Client: What is the starting design, and how does it sit on its target?

Consultant: The target is an FkbM family methyltransferase from a Chloroflexota bacterium, possibly just one domain of it: MFWAHRRGTAVIDYGPFRVREGSTDLAEFAGVFNDHDPGRLERWLVSVTDVVDVGAGAGAFSLLALEVAARAGTQVKVIAVEPDPDDLQFLGSQPFASSLKLLHTSTVTQGGEVPTLLRLNMDGGELELLQAGLPKHIRCLFLRWNHTGSPRDLLPNGFVKLIARDPSGATNWAWERS

The starting design is a 73-residue minibinder: MEDERELIEFAKRLAREYKAENPGYSDYFVALIVASLVIDEFAEDNGLSKEEIIRKLEKVFPELIKELKKKKK

Folding the sequences together gives this model.
Amino acid sequence: MFWAHRRGTAVIDYGPFRVREGSTDLAEFAGVFNDHDPGRLERWLVSVTDVVDVGAGAGAFSLLALEVAARAGTQVKVIAVEPDPDDLQFLGSQPFASSLKLLHTSTVTQGGEVPTLLRLNMDGGELELLQAGLPKHIRCLFLRWNHTGSPRDLLPNGFVKLIARDPSGATNWAWERS
Amino acid sequence: MEDERELIEFAKRLAREYKAENPGYSDYFVALIVASLVIDEFAEDNGLSKEEIIRKLEKVFPELIKELKKKKK
Repeated sequence: MFWAHRRGTAVIDYGPFRVREGSTDLAEFAGVFNDHDPGRLERWLVSVTDVVDVGAGAGAFSLLALEVAARAGTQVKVIAVEPDPDDLQFLGSQPFASSLKLLHTSTVTQGGEVPTLLRLNMDGGELELLQAGLPKHIRCLFLRWNHTGSPRDLLPNGFVKLIARDPSGATNWAWERS
Repeated sequence: MEDERELIEFAKRLAREYKAENPGYSDYFVALIVASLVIDEFAEDNGLSKEEIIRKLEKVFPELIKELKKKKK
């Protein structure tokens, strides 16, 4: 009888999603809607084919994208990228995981030919990525910023700041290609 | 305790109202949104730690799910 009990956290199953007890998972699922400007998210999901969720964690943004797209009457292919093997394994256990393409590599610049919404929730490397510029198929971007300073001018046309009241100190930003 | 019960009852009322305004959102989605809003305000007002916020969410969220799954009469 195996449960990840030796090194794992107890799992709480809410039906549509699962969380690890004592972790930040539930807080991430609860906060993700307001953190990503719901009206902007809906408009963007109607205009793209793919969503790439980098730093997907337990899948809060990926599930949000599926839910909002369904509400808007559209479909998107959600590609969830999670380099942490424990988080990726947990993400793979989610009831909605069969609706995702799961990748463990953080290759955010994979060449694509379809309009893509990118979400970046990384622990580093995003500065260099943004300074190098994004491929043309990346039409819009949500950025969770956990560093000092401001990402405002890292891409042409600049980022719009979304929420300033994050208790964790993180800020959320939106960018759209002209 | 009594503050927690009052918080939960307030959150239940807000969840019913939010669901009525957004009938296309699932009950879980409405509960997540409302729990976040209520707990964030409460945490700011009372200086709750990150761990305390998580514990409050774990208590409040299931109550909102139960409330929203009741028939609306």

Every structure and outcome here is a computer prediction, not a measurement. The binder's second helix lays Y28, F29, L32, I33 and S36 across a largely hydrophobic target surface that includes Y14, P16, F17, A30 and F33. From its third helix, I54, L57 and F61 cover the target's T24, L26, A27, Y14 and F17, while loop residue Y25 reaches the target's F33 and R71. This design is our first baseline.

Client: Which way would L32F move binding?

Consultant: Sharply downward, in the prediction. Binder L32, on the second helix, nestles against the target's F17, F29 and A30. Phenylalanine keeps those contacts and adds target L26, but binder S36 loses touch with A30. The rigid ring may be too bulky for the space.

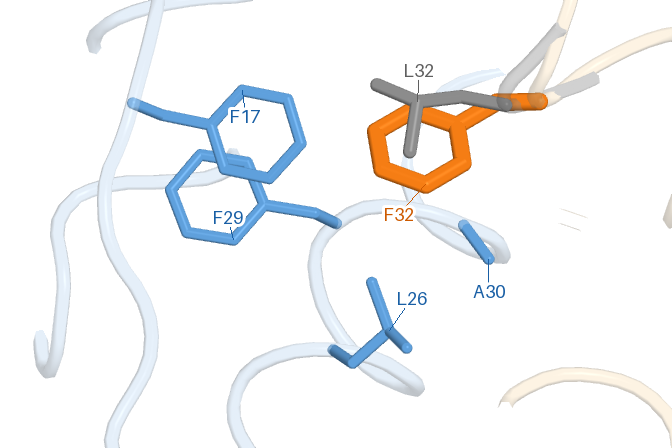
L32F beside target F17, L26, F29 and A30, with the old side chain gray, the new one orange and the target's residues blue. The close-ups each come from a single predicted structure, whose polar contacts are dashed; the text follows the consensus of the predictions, so the two can differ.

Client: Is the I33P mutant an upgrade or a downgrade?

Consultant: A large predicted upgrade. Like the isoleucine, proline rests on target F33, and its backbone now hydrogen-bonds to target N34. Binder I54 also reaches target G22. Proline usually disrupts helices, but its compact ring may let this stretch settle closer to the target. This mutant becomes the baseline.

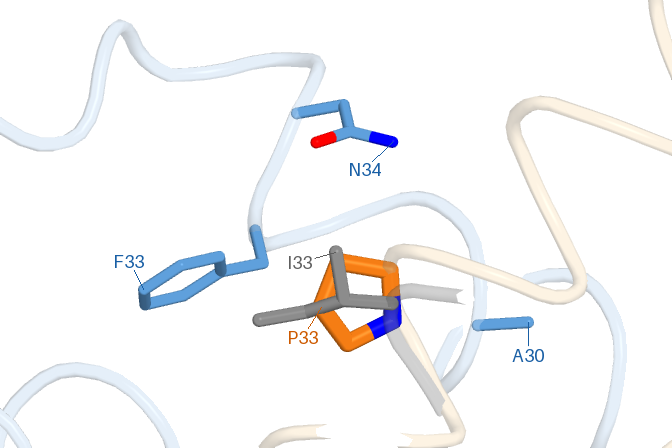
I33P with target A30, F33 and N34.

Client: With S26D+L57P, should we expect the binder to improve?

Consultant: No, expect a steep decline. Binder loop position 26 goes from grazing target R71 to grazing P16 and E67, putting acid near acid. At binder 57, proline keeps target L26 but drops A27, and the P33 hydrogen bond disappears too. Charge repulsion or a distorted third helix could be responsible.

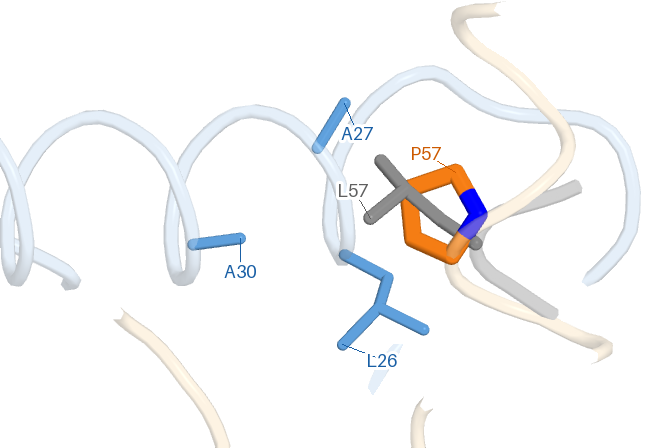
L57P with target L26, A27 and A30.

Client: If we make Y28F+F61Y, do we lose affinity?

Consultant: Yes, predicted affinity falls a long way. Without its hydroxyl, binder 28 loses a hydrogen bond to the backbone of target Y14 and shifts toward L63 and E67. Binder 61 gains a hydroxyl and keeps target Y14 and F17, but lets go of L26. A polar group may sit poorly in that greasy patch, though this pair cannot separate the two effects.

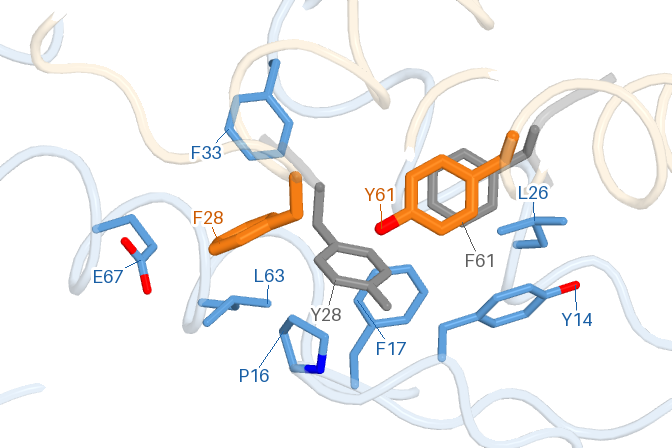
Y28F+F61Y among target Y14, P16, F17, L26, L63 and E67.

Client: What does L64A do to binding?

Consultant: It weakens predicted binding. Neither leucine nor alanine at this spot on the binder's third helix touches the target consistently, so contacts don't explain it. The leucine may support the binder's own fold.

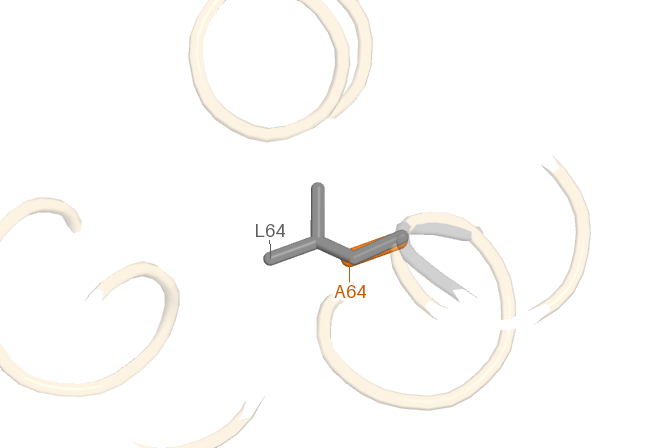
L64A, with no target residue near enough to draw.

Client: In what direction would F29A+F61V move binding?

Consultant: Downward, according to the model. Binder F29 lies on the target's L63, L64 and E67, whereas alanine touches F33 and E67. Valine at binder 61 retains target Y14 and L26 but misses F17. Binder S26 gains a hydrogen bond to target E67, which apparently doesn't make up for removing both rings.

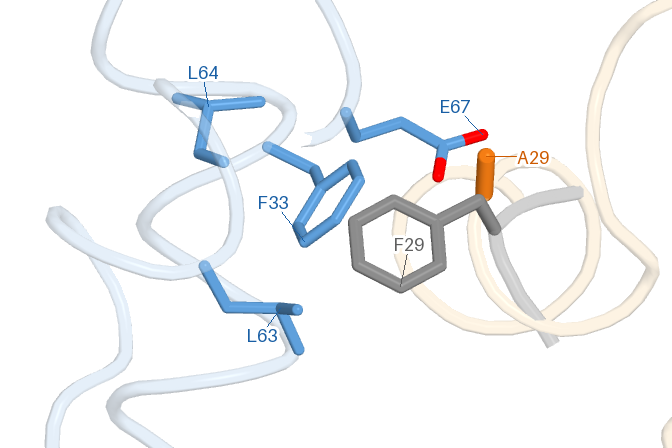
F29A with target F33, L63, L64 and E67.

Client: Is Y28F alone an upgrade or a downgrade?

Consultant: Neither; it is predicted to be a sideways move. The ring stays on target Y14 and P16, giving up F17 and the backbone hydrogen bond. That bond seems dispensable, which suggests the earlier Y28F+F61Y decline came from F61Y or from the pairing. The baseline keeps its tyrosine.

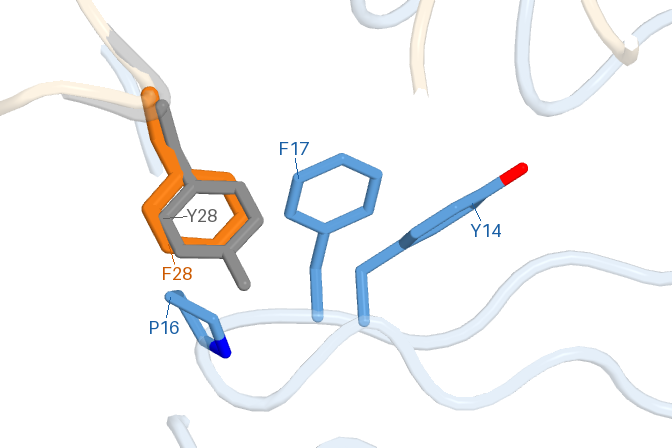
Y28F with target Y14, P16 and F17.

Client: Should we expect an improvement from G24D+L32T?

Consultant: No, expect a large decline. Aspartate at binder loop position 24 keeps the backbone hydrogen bond to target R71 and adds a salt bridge to it. Threonine at binder 32 touches the same target residues as leucine, while binder E44 loses its salt bridge to target R165. The contacts explain little. Threonine may be too small and polar for its niche, or the loop may miss glycine's flexibility.

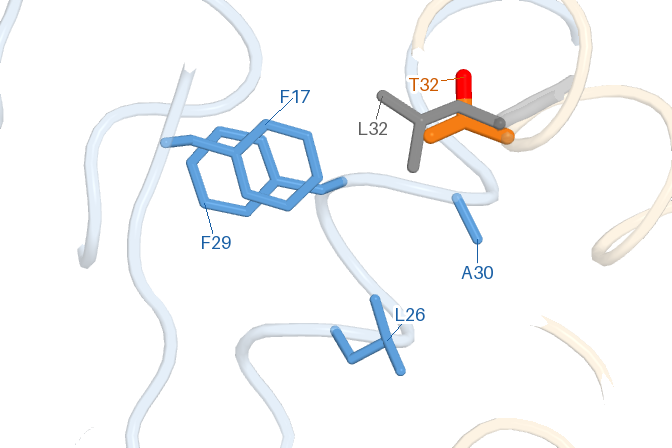
L32T with target F17, L26, F29 and A30.

Client: Do we lose affinity with G24M+Y28V+F29L+F61L?

Consultant: Yes, computed affinity drops heavily. Binder 24 loses its hydrogen bond to target R71, valine at 28 leaves target Y14 and F17, leucine at 29 leaves target L63 and L64, and leucine at 61 holds only target Y14. Replacing these flat aromatic rings probably thins the hydrophobic coverage, but no one substitution can be blamed.

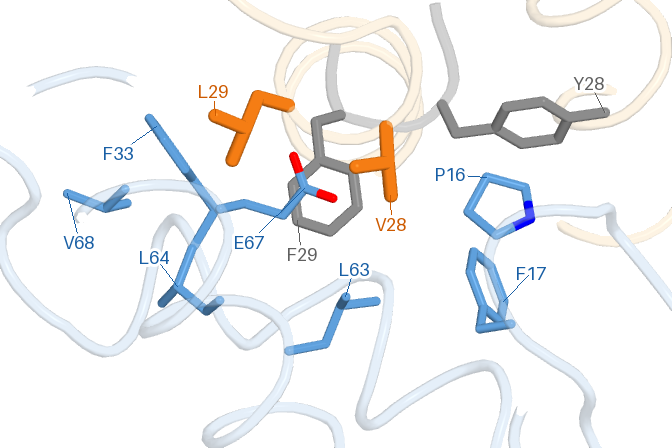
F29L and Y28V among target P16, F17, F33, L63, L64 and E67.

Client: What does L37R+L57R do?

Consultant: It greatly weakens modelled binding. Binder 37 only brushes target N34, as either leucine or arginine. Arginine at binder 57 keeps target A27 but loses L26. A charged side chain is plausibly a poor cover for that nonpolar surface, although L37R may also contribute.

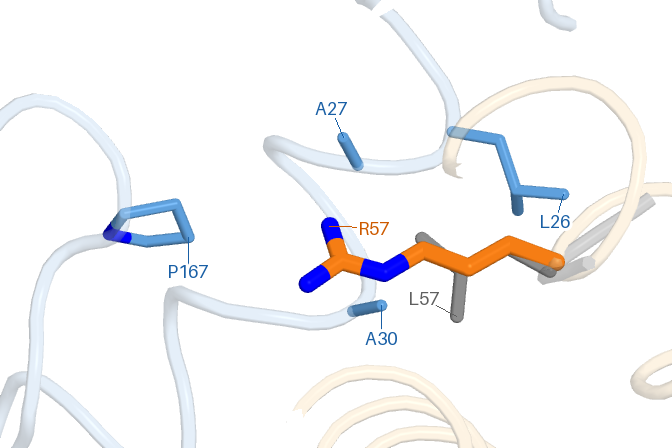
L57R with target L26, A27, A30 and P167.

Client: Which way would S26R move binding?

Consultant: No real direction; the prediction stays put. The binder's serine hardly reaches the target, whereas arginine forms a salt bridge with target E67. Meanwhile, binder F29 slips off target L63. The changes may cancel, or the salt bridge may be worth little in competition with water. The baseline is unchanged.

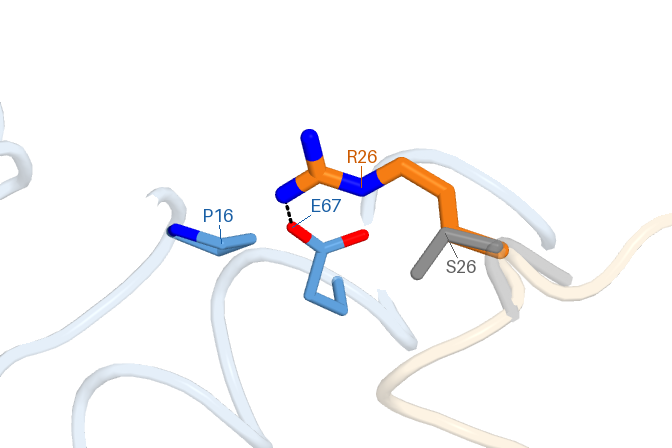
S26R with target P16 and E67.

Client: Is L32I+P33F an upgrade or a downgrade?

Consultant: A large predicted downgrade. Isoleucine at binder 32 trades target F17 for L26 and F33. Phenylalanine at binder 33 still meets target F33, but the hydrogen bond to N34 is gone. Losing the helpful proline is a likely cause, and isoleucine's different branching may add to it.

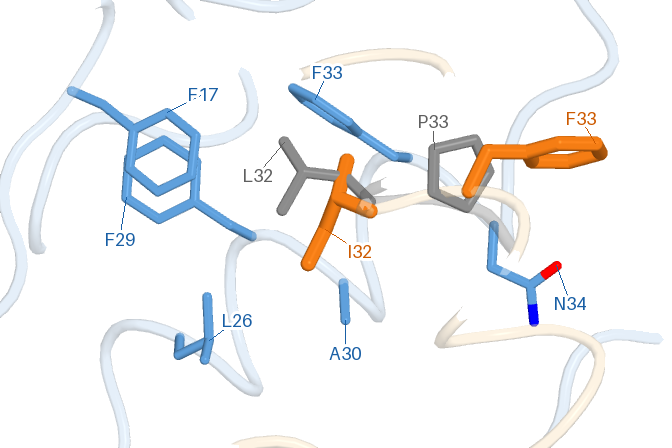
L32I+P33F among target F17, L26, F29, A30, F33 and N34.

Client: If we introduce L32A+E44G+L57V+F61D, should the binder improve?

Consultant: No, expect a severe decline, with the binder in a different pose. Alanine at binder 32 only skims target F29 and A30, binder 44 loses its salt bridge to target R165, and positions 57 and 61 make no lasting contact. Stripping so much hydrophobic surface probably leaves too little to hold the original placement.

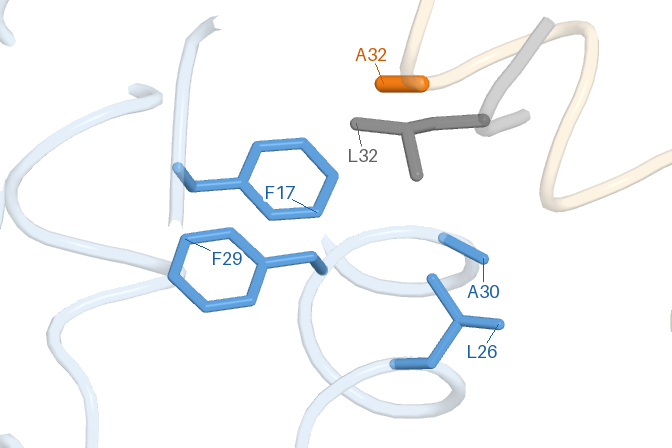
L32A with target F17, L26, F29 and A30.

Client: Do we lose affinity with Y28F+F29A+S36N+P62L?

Consultant: No, we are predicted to gain it. Binder F28 leaves target Y14 and spreads across P16, F33, L63 and E67, perhaps using room freed by the small A29. Leucine at binder 62 lands on target Y14, where proline made no steady contact. Binder N36 stays on target A30, and binder S26 hydrogen-bonds to target E67. Y28F was neutral alone and F29A was part of a losing pair, so the credit belongs to the set. All four enter the baseline.

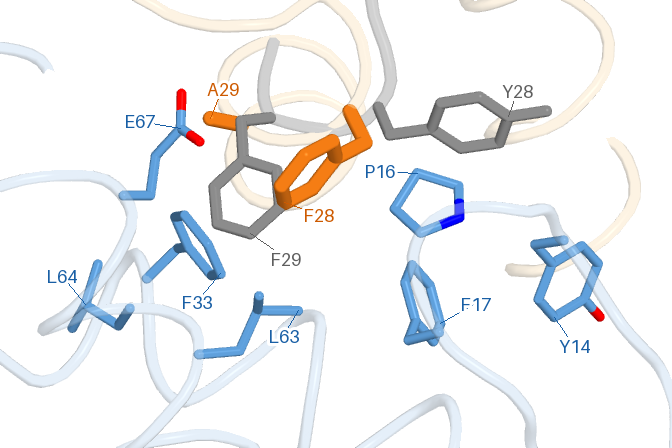
Y28F and F29A among target Y14, P16, F17, F33, L63, L64 and E67.

Client: What does F28G+L32G+E58F+L62V do to binding?

Consultant: It weakens predicted binding drastically. The model finds no reliable placement, so the new contacts are unknown. In the baseline, binder F28 and L32 cover the hydrophobic patch around target F33, while binder E58 hydrogen-bonds to target Y14 and L62 leans on it. The glycines remove that cover and may loosen the second helix, and phenylalanine cannot make the hydrogen bond.

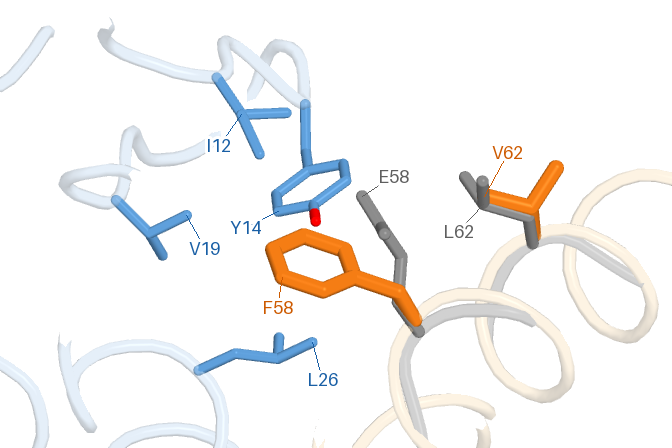
E58F and L62V laid onto the baseline's pose, with target I12, Y14, V19 and L26.

Client: In what direction would S26R+I39V move binding?

Consultant: Upward, the model predicts. Arginine at binder 26 keeps the backbone hydrogen bond to target E67, and its side chain lies against that glutamate and forms a salt bridge. Binder Y25 gains target E67 and V68. Binder 39 has no regular target contact before or after. S26R was neutral earlier, so the remodelled neighborhood may suit it better, or I39V may help indirectly. Both are carried forward.

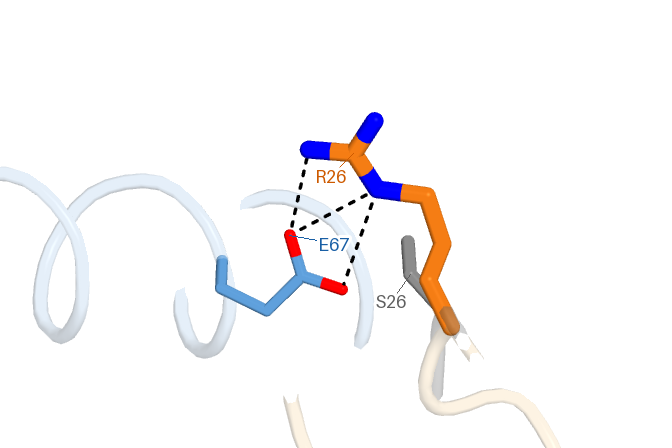
S26R with target E67.

Client: Which design comes out best overall?

Consultant: That last mutant, which is S26R+Y28F+F29A+I33P+S36N+I39V+P62L relative to the start. Its predicted binding is far better, and its interface is modelled with confidence: MEDERELIEFAKRLAREYKAENPGYRDFAVALPVANLVVDEFAEDNGLSKEEIIRKLEKVFLELIKELKKKKK

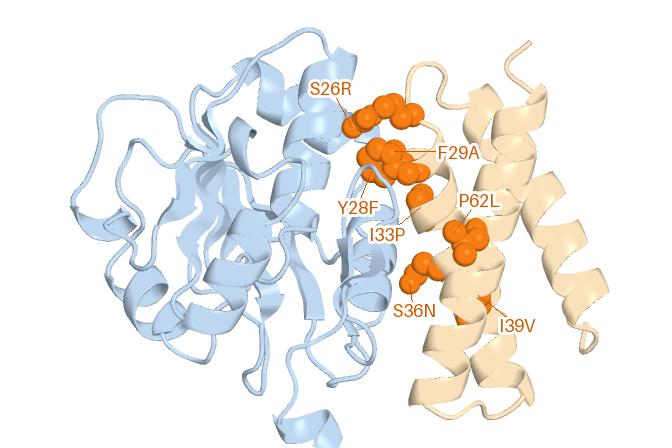
The final complex, with the target pale blue, the binder pale orange and side chains that differ from the start as orange spheres.

Client: So what does this target want from a binder?

Consultant: The predictions favor a closely fitted hydrophobic face. On the binder's second helix, that means leucine at 32 against target F17, F29 and A30, and proline at 33 against target F33 and N34. An aromatic ring at 28 beside alanine at 29 does well in the company of N36 and L62. On the third helix, they favor L57 over target L26 and A27, with F61 on target Y14 and F17, and E58 and L62 also gripping Y14. At the edge, binder Y25 and R26 suit the area around target E67, though an added salt bridge guarantees nothing.

They disfavor enlarging binder 32 to phenylalanine or trimming binder L64, even though it lies away from the target. Mutants that shrink 32, 57 or 61, or make them polar or charged, also fare poorly, although those substitutions always come alongside others.